Student: A glutamate next to an aspartate, on a loop between helices, marks this site on the ribonuclease VapC from Devosia.

The target sequence is: MIGVDTNVLVRVFVDEAPEQTSAALHLLSGLSQDNPAFVGTIVLIELAWVLKRSYGFDDNAILAAVDSLLESANIEIEHADMVQAAVSTAHEHGSDLADSLIALSAVAAGASKVVTFDKNAAKRIAGMELLA

The starting antibody Fv is: VH: QVQLQQSDAELVKPGASVKISCKASGYPFNLYFMHWVKQKPEQGLEWIGYIAVVNGATKYNEKFKGKATLTADKSSSTAYMQLNSLTSEDSAVYFCKMGLVPYWGQGTTLTVSS VL: DIVMTQSQKFMSTSLGNRVSVTCKASQNINDKLAWFQQKPGQSPKTLIYSATSRYSGVPDRFTGSGSGTDFTLTINNVQSEDLAEYFCQQYSSMSLTFGGGTKLEIK

Co-folded model of the target and the binder:
Amino acid sequence: MIGVDTNVLVRVFVDEAPEQTSAALHLLSGLSQDNPAFVGTIVLIELAWVLKRSYGFDDNAILAAVDSLLESANIEIEHADMVQAAVSTAHEHGSDLADSLIALSAVAAGASKVVTFDKNAAKRIAGMELLA
Amino acid sequence: QVQLQQSDAELVKPGASVKISCKASGYPFNLYFMHWVKQKPEQGLEWIGYIAVVNGATKYNEKFKGKATLTADKSSSTAYMQLNSLTSEDSAVYFCKMGLVPYWGQGTTLTVSS
Amino acid sequence: DIVMTQSQKFMSTSLGNRVSVTCKASQNINDKLAWFQQKPGQSPKTLIYSATSRYSGVPDRFTGSGSGTDFTLTINNVQSEDLAEYFCQQYSSMSLTFGGGTKLEIK
Repeated sequence: MIGVDTNVLVRVFVDEAPEQTSAALHLLSGLSQDNPAFVGTIVLIELAWVLKRSYGFDDNAILAAVDSLLESANIEIEHADMVQAAVSTAHEHGSDLADSLIALSAVAAGASKVVTFDKNAAKRIAGMELLA
Repeated sequence: QVQLQQSDAELVKPGASVKISCKASGYPFNLYFMHWVKQKPEQGLEWIGYIAVVNGATKYNEKFKGKATLTADKSSSTAYMQLNSLTSEDSAVYFCKMGLVPYWGQGTTLTVSS
Repeated sequence: DIVMTQSQKFMSTSLGNRVSVTCKASQNINDKLAWFQQKPGQSPKTLIYSATSRYSGVPDRFTGSGSGTDFTLTINNVQSEDLAEYFCQQYSSMSLTFGGGTKLEIK
């Protein structure tokens, strides 16, 4: 099992630097059921932020990138069921992936609610409440 | 080796529809976005939209909403662009383009003639 | 929409000379700019990415410079095969936009 850092995944999805993209794809092509890649939740959040802030990905493009990882053979996503649920919530409600992951991880830890100043998150994400 | 092979040139009548194909090879088709670009003679390039191959999500340039429909078939590694209600203003060369920068199809010339 | 402007539609030069093609963005795009070469009847070919990085196989006489809103493609020692149209493209947004192009001719 090999851990994959954010900058490797950026090279997969951002094809501006073809040599680095080729190296990243070569790594992915060498994975197997016996030697999968691991992608942590922190890496997914950082990836989403880098794609948005540095490369201007819109929210649908970011969700598609995460879907591609979830559907990729021999890539193991930390808490994959929770990540899948967060992606589905973000698609359904037009909410930010990170906000959905925050809410789902808090509930999984036994939190009764998540409080926020973000009015849109409170309205759109189950388990989030506006702190007024 | 990344290759994007587009369908042959089309000559069509006004009011018809056309479906241009772009067959991809040499990379993981479903990890990338397919962009489509219009080029008229003596004019610049116009971005039409993209499709996220993995889940079919699309985004269109406002100018092309209702004109263009983007689809993809993962099993054949082929992206499609359908253009509807064709007029002479739709006569152009159309390119598929993998991702943000590096790889372009060879182009498909569309001629709309009465 | 991010508007990309190439103010010169045509440029003329002689073999061996140096030419500069300019591109201006309507807003800051950092270094998210690519340059393409297109010959008649062909698809665009990538020359430069990240404003300054040369694509593999592109001769070193092609150089990109600039950041933010003002960008330049410089062709040193112009060769006959460099006769083409040159476009800039921003990719600071997934909604790609292109410069109007600059045709390079030899006098």

How do they meet?

Tutor: All structures and binding effects here come from computation, not measurement. Numbering is sequential along each chain; binder residues carry VH or VL, and the others belong to the target. That glutamate, E16, faces VL, while D15 meets CDR-H3. The first two VH loops reach the target helix bearing A64, D67 and S68.

Student: What does VH N30S do?

Tutor: It is predicted to be neutral, so the starting design remains the baseline. This CDR-H1 position loses its backbone hydrogen bond to S68, and VH L31 stops resting against that serine. Neither contact seems to contribute much.

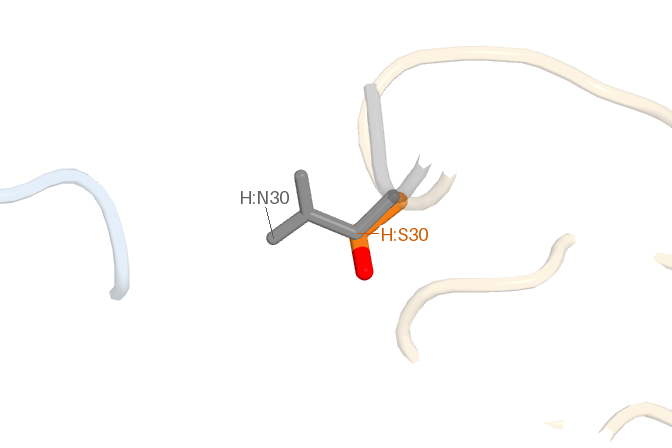
VH N30S, with the old side chain gray and the new one orange; target residues, blue in close-ups, are too distant to appear here. The close-ups each come from a single predicted structure, whose polar contacts are dashed; the description keeps to bonds found in a majority of the models.

Student: And VH F33R/L100A with VL S50T?

Tutor: That candidate ranks far worse and is dropped. In the baseline, VH F33 lies against F57, A61 and A64, the VH L100 backbone bonds to D15, and VL S50 bonds to E16. The new complex cannot be modelled reliably. Putting arginine on a nonpolar patch is a plausible cause, but the replacements are not separated.

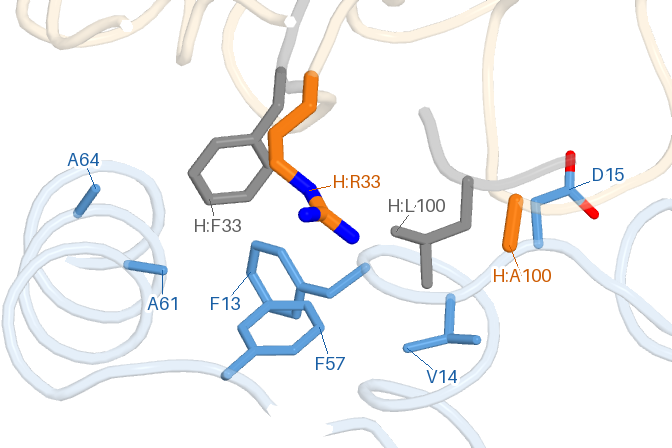
VH F33R/L100A with target F13, V14, D15, F57, A61 and A64.

Student: How does VH N55Y fare?

Tutor: It is a far poorer predicted binder. The CDR-H2 asparagine hydrogen-bonds to D67, whereas tyrosine leaves the binding arrangement uncertain. I infer that a bulky ring cannot stand in for a compact amide beside this helix, and asparagine stays.

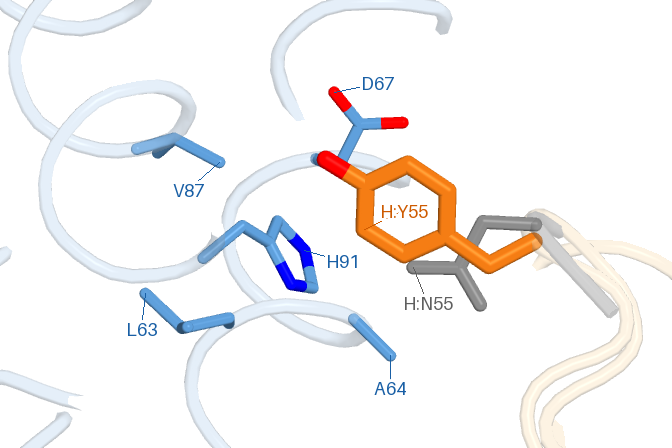
VH N55Y with target L63, A64, D67, V87 and H91.

Student: What about VL S50P/S56D/Y91L?

Tutor: Together they are predicted to destabilize the complex and are discarded. Proline still touches E16 but cannot supply serine's hydrogen bond. Leucine gives up tyrosine's bond and packing with E16, and VL position 56 loses a faint contact with E19. VL K32 gains a salt bridge to E16, but the VH L100 bond to D15 disappears. Losing polar partners for the acidic loop probably hurts.

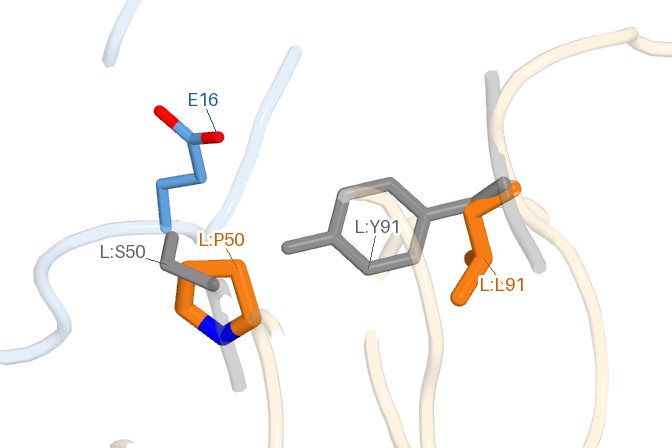
VL S50P/Y91L with target E16.

Student: And VL Y91F alone?

Tutor: It is predicted to bind more weakly, so tyrosine remains. The ring still lies against E16, but without the hydroxyl its hydrogen bond is gone. The backbone bonds from VL S92 and VL M94 to G56 also vanish, although VL K32 again pairs with E16. The hydroxyl may both satisfy the carboxylate and help position CDR-L3.

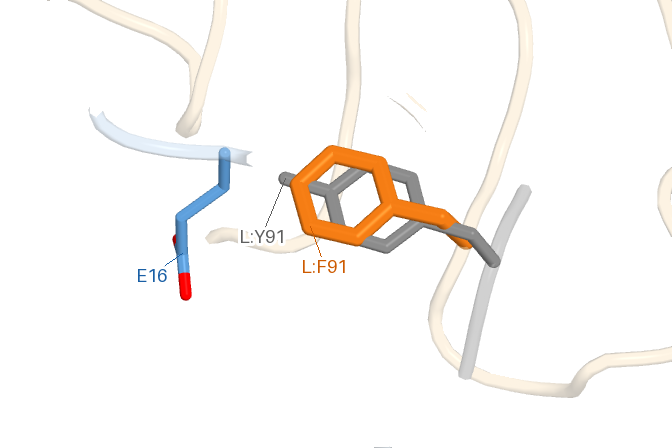
VL Y91F with target E16.

Student: What happens with VH L31M?

Tutor: This replacement is predicted to be beneficial and becomes the baseline. Leucine in CDR-H1 contacts only S68, while methionine also reaches V12, F13 and L28. Its longer, flexible side chain appears to suit this hydrophobic surface, outweighing the lost backbone bond from VH N30 to S68.

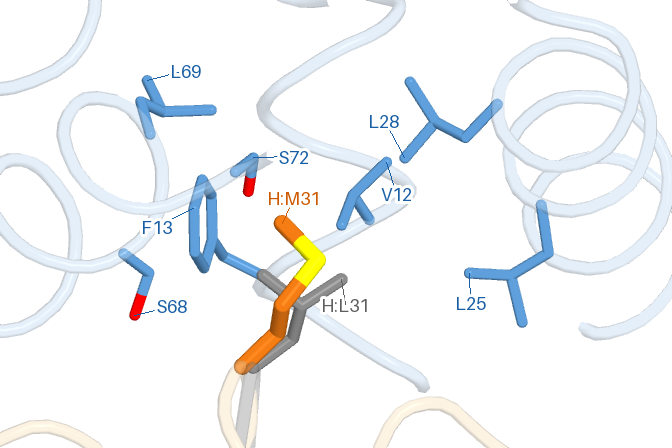
VH L31M with target V12, F13, L25, L28, S68, L69 and S72.

Student: How about VH P102N?

Tutor: It is predicted to bind more tightly and is carried forward. Proline merely rests against D15; asparagine makes a backbone hydrogen bond to it, and neighbouring VH V101 gains one too. Proline lacks a backbone NH, so its removal may let CDR-H3 gather donors around the aspartate. Elsewhere, VH Y32 reaches L25 and VL K32 forms a salt bridge with E16.

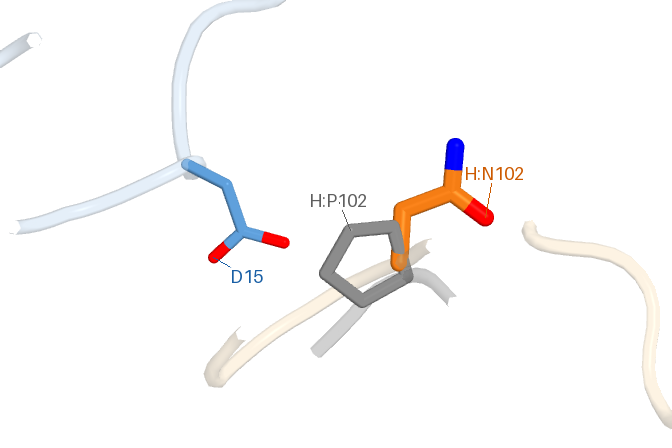
VH P102N with target D15.

Student: What does VH V54L give?

Tutor: A poorer predicted binder, so valine stays. Leucine keeps touching D67, S68 and E71 but loses A64. The VH N55 bond to D67 and the VH K74 salt bridge to E71 also go, suggesting that the extra length shifts CDR-H2 against the helix.

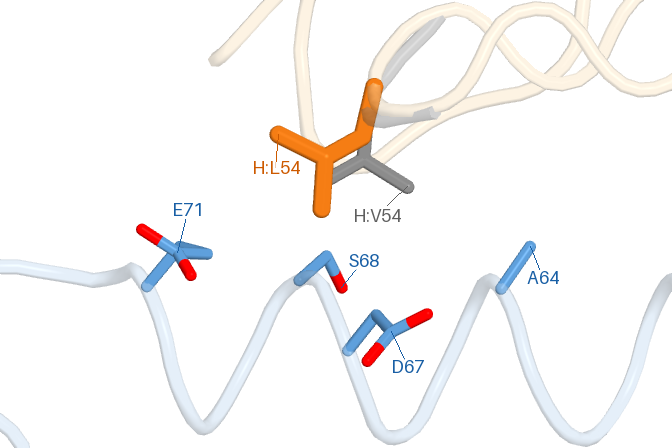
VH V54L with target A64, D67, S68 and E71.

Student: And VH A57V?

Tutor: It ranks about the same and is not kept. Alanine has no persistent partner, while valine reaches N60 from CDR-H2. Meanwhile VH P28 loses contact with L25, so the gain and loss may cancel.

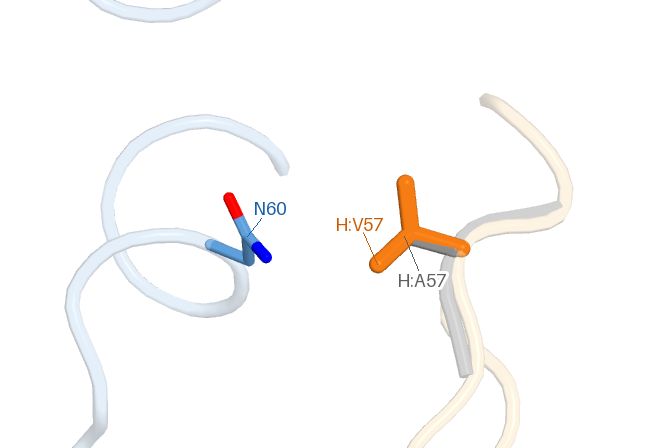
VH A57V with target N60.

Student: What about VH F29S/N30G with VL S50A?

Tutor: This candidate is predicted to stabilize the complex and becomes the baseline. Neither VH position engages the target much before or after, and the VL alanine gives up a hydrogen bond to E16, so direct contacts do not explain the gain. CDR-H1 does rearrange: VH Y27 takes over from VH Y32 in packing against V12 and bonding to its backbone, VH Y32 leaves L25, and VH M31 reaches L69. The loop may sit better, but no single replacement can take the credit.

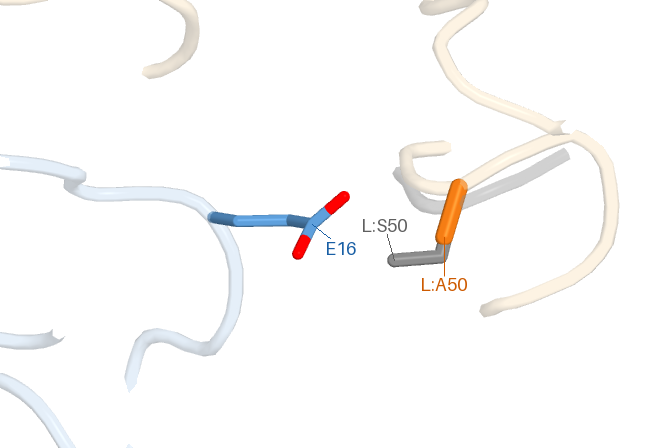
VL S50A with target E16.

Student: How does VL Y55S compare?

Tutor: Predicted binding is essentially unchanged, and the baseline stands. The CDR-L2 tyrosine covers P18, which serine only grazes. The VL M94 backbone bond to G56 is lost, while VH Y27 gains T21 and VH V101 gains E16, perhaps compensating.

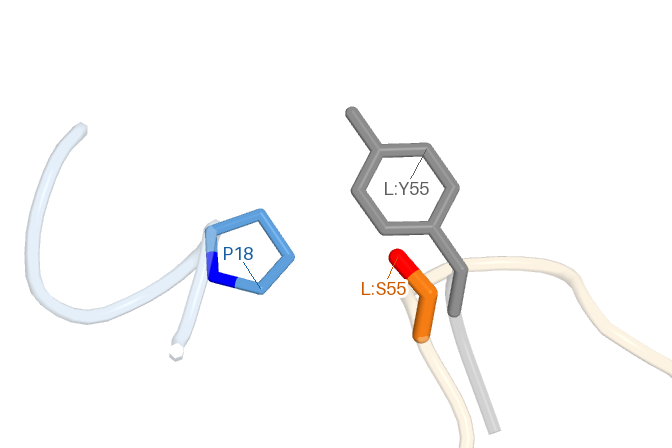
VL Y55S with target P18.

Student: And VH G30S/V54Q/M98N?

Tutor: That set is predicted to be deleterious and is dropped. Glutamine gains a hydrogen bond to E71 but loses valine's packing against A64 and D67. The other two positions have little target contact either way, while VH Y27 releases V12 and VH Y103 leaves D15. Lost packing may outweigh the new polar contacts, which include a salt bridge from VH K59 to D58.

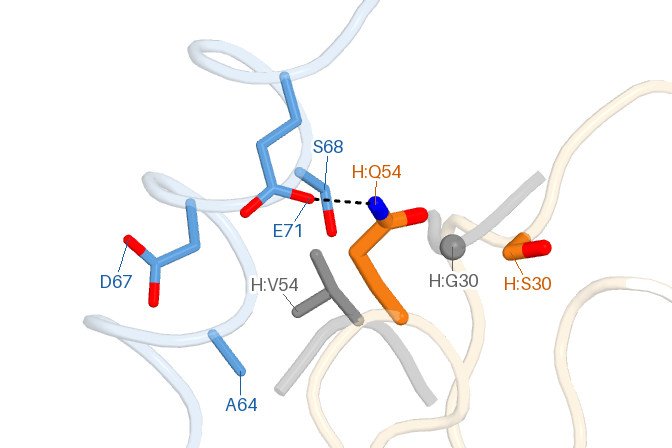
VH G30S/V54Q with target A64, D67, S68 and E71.

Student: What comes of VH K59H with VL Y91G/S92K?

Tutor: It is predicted to bind far more weakly, leaving the baseline in place. Glycine removes the hydrogen bond to E16 and the ring that lies against E16 and target Y55. The new lysine keeps the backbone bond to G56 and adds a bond to the R53 backbone, while VH position 59 stays marginal to D58. Given VL Y91F, the missing tyrosine is the likeliest cause, though it is not isolated here.

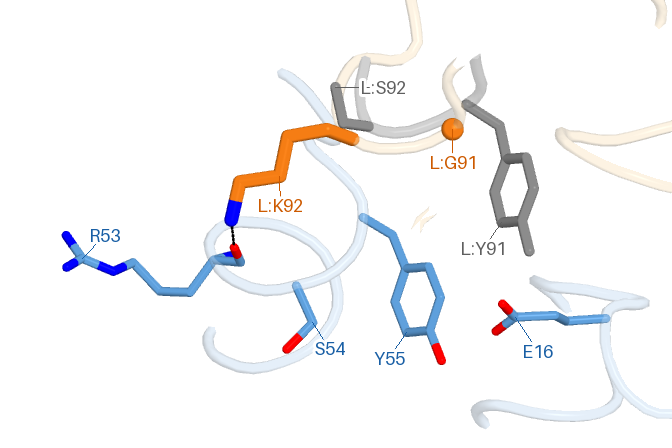
VL Y91G/S92K with target E16, R53, S54 and Y55.

Student: And VH V54H/N102R with VL K32E?

Tutor: This candidate ranks worse and is set aside. Histidine trades A64 for E71. Arginine keeps its own backbone bond to D15 but loses asparagine's bond to the D15 backbone. In CDR-L1, glutamate removes the salt bridge to E16 and the packing on target Y55, and brings negative charge toward an acidic loop. Any of these could contribute.

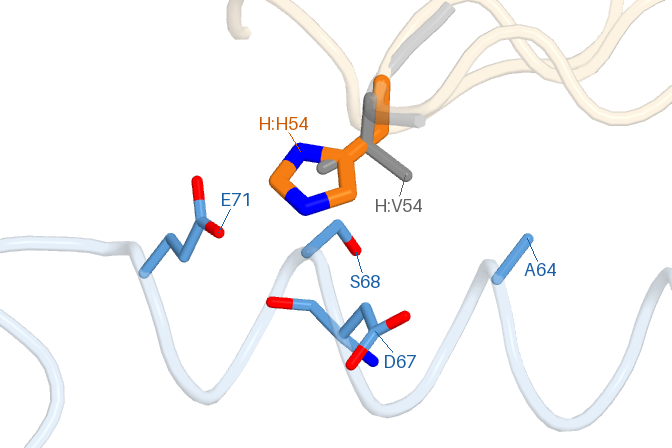
VH V54H with target A64, D67, S68 and E71.

Student: What does VH G30H do?

Tutor: It is predicted to be neutral, so glycine stays. Where glycine only brushes S68, histidine packs against S68 and S72 and hydrogen-bonds to both. However, VH Y27 loses its packing on V12, and VH M31 leaves L69. The new contacts apparently come at the expense of existing ones.

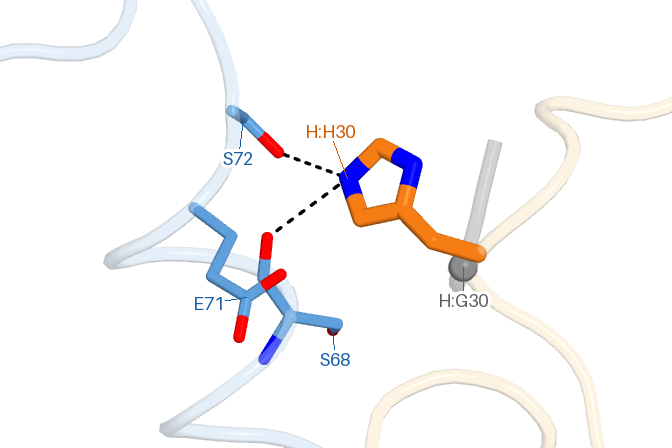
VH G30H with target S68, E71 and S72.

Student: Which design is best overall?

Tutor: The one carrying VH F29S/N30G/L31M/P102N and VL S50A. It ranks far better than the start, and its interface is predicted with confidence.

Its sequence is: VH: QVQLQQSDAELVKPGASVKISCKASGYPSGMYFMHWVKQKPEQGLEWIGYIAVVNGATKYNEKFKGKATLTADKSSSTAYMQLNSLTSEDSAVYFCKMGLVNYWGQGTTLTVSS VL: DIVMTQSQKFMSTSLGNRVSVTCKASQNINDKLAWFQQKPGQSPKTLIYAATSRYSGVPDRFTGSGSGTDFTLTINNVQSEDLAEYFCQQYSSMSLTFGGGTKLEIK

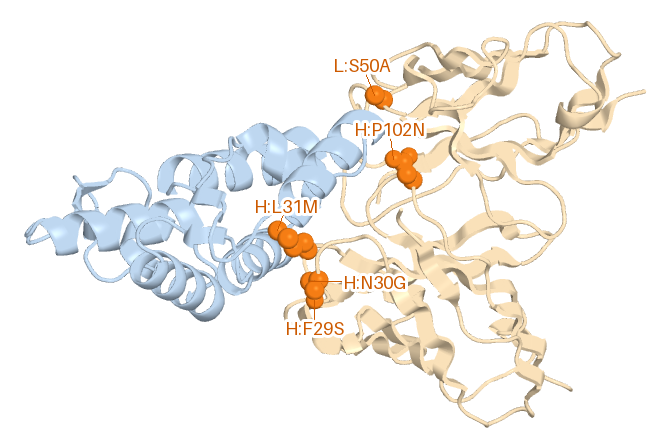
The final complex, with the target pale blue, the binder pale orange and side chains that differ from the start as orange spheres.

Student: So what does this target want from a binder?

Tutor: At the acidic loop, the predictions favor hydrogen-bond donors and positive charge. D15 takes backbone bonds from VH positions 100 to 102, with asparagine preferred to proline at the last. E16 pairs with the hydroxyl of VL Y91 and with VL K32, while the CDR-L3 backbone meets G56.

On the helices, they favor closely fitted side chains: flexible methionine at VH 31 near V12 and L69, compact valine at VH 54 against A64, and asparagine at VH 55 for D67. VH F33 covers the nonpolar patch around F57, although its contribution is never isolated.

They argue against extra bulk at VH 54 or VH 55 and against losing the VL Y91 hydroxyl. Less certainly, they disfavor charge at VH 33 and an acid at VL 32. VH 30, VH 57 and VL 55 tolerate the single replacements tried, and an added contact need not improve predicted binding when others are lost.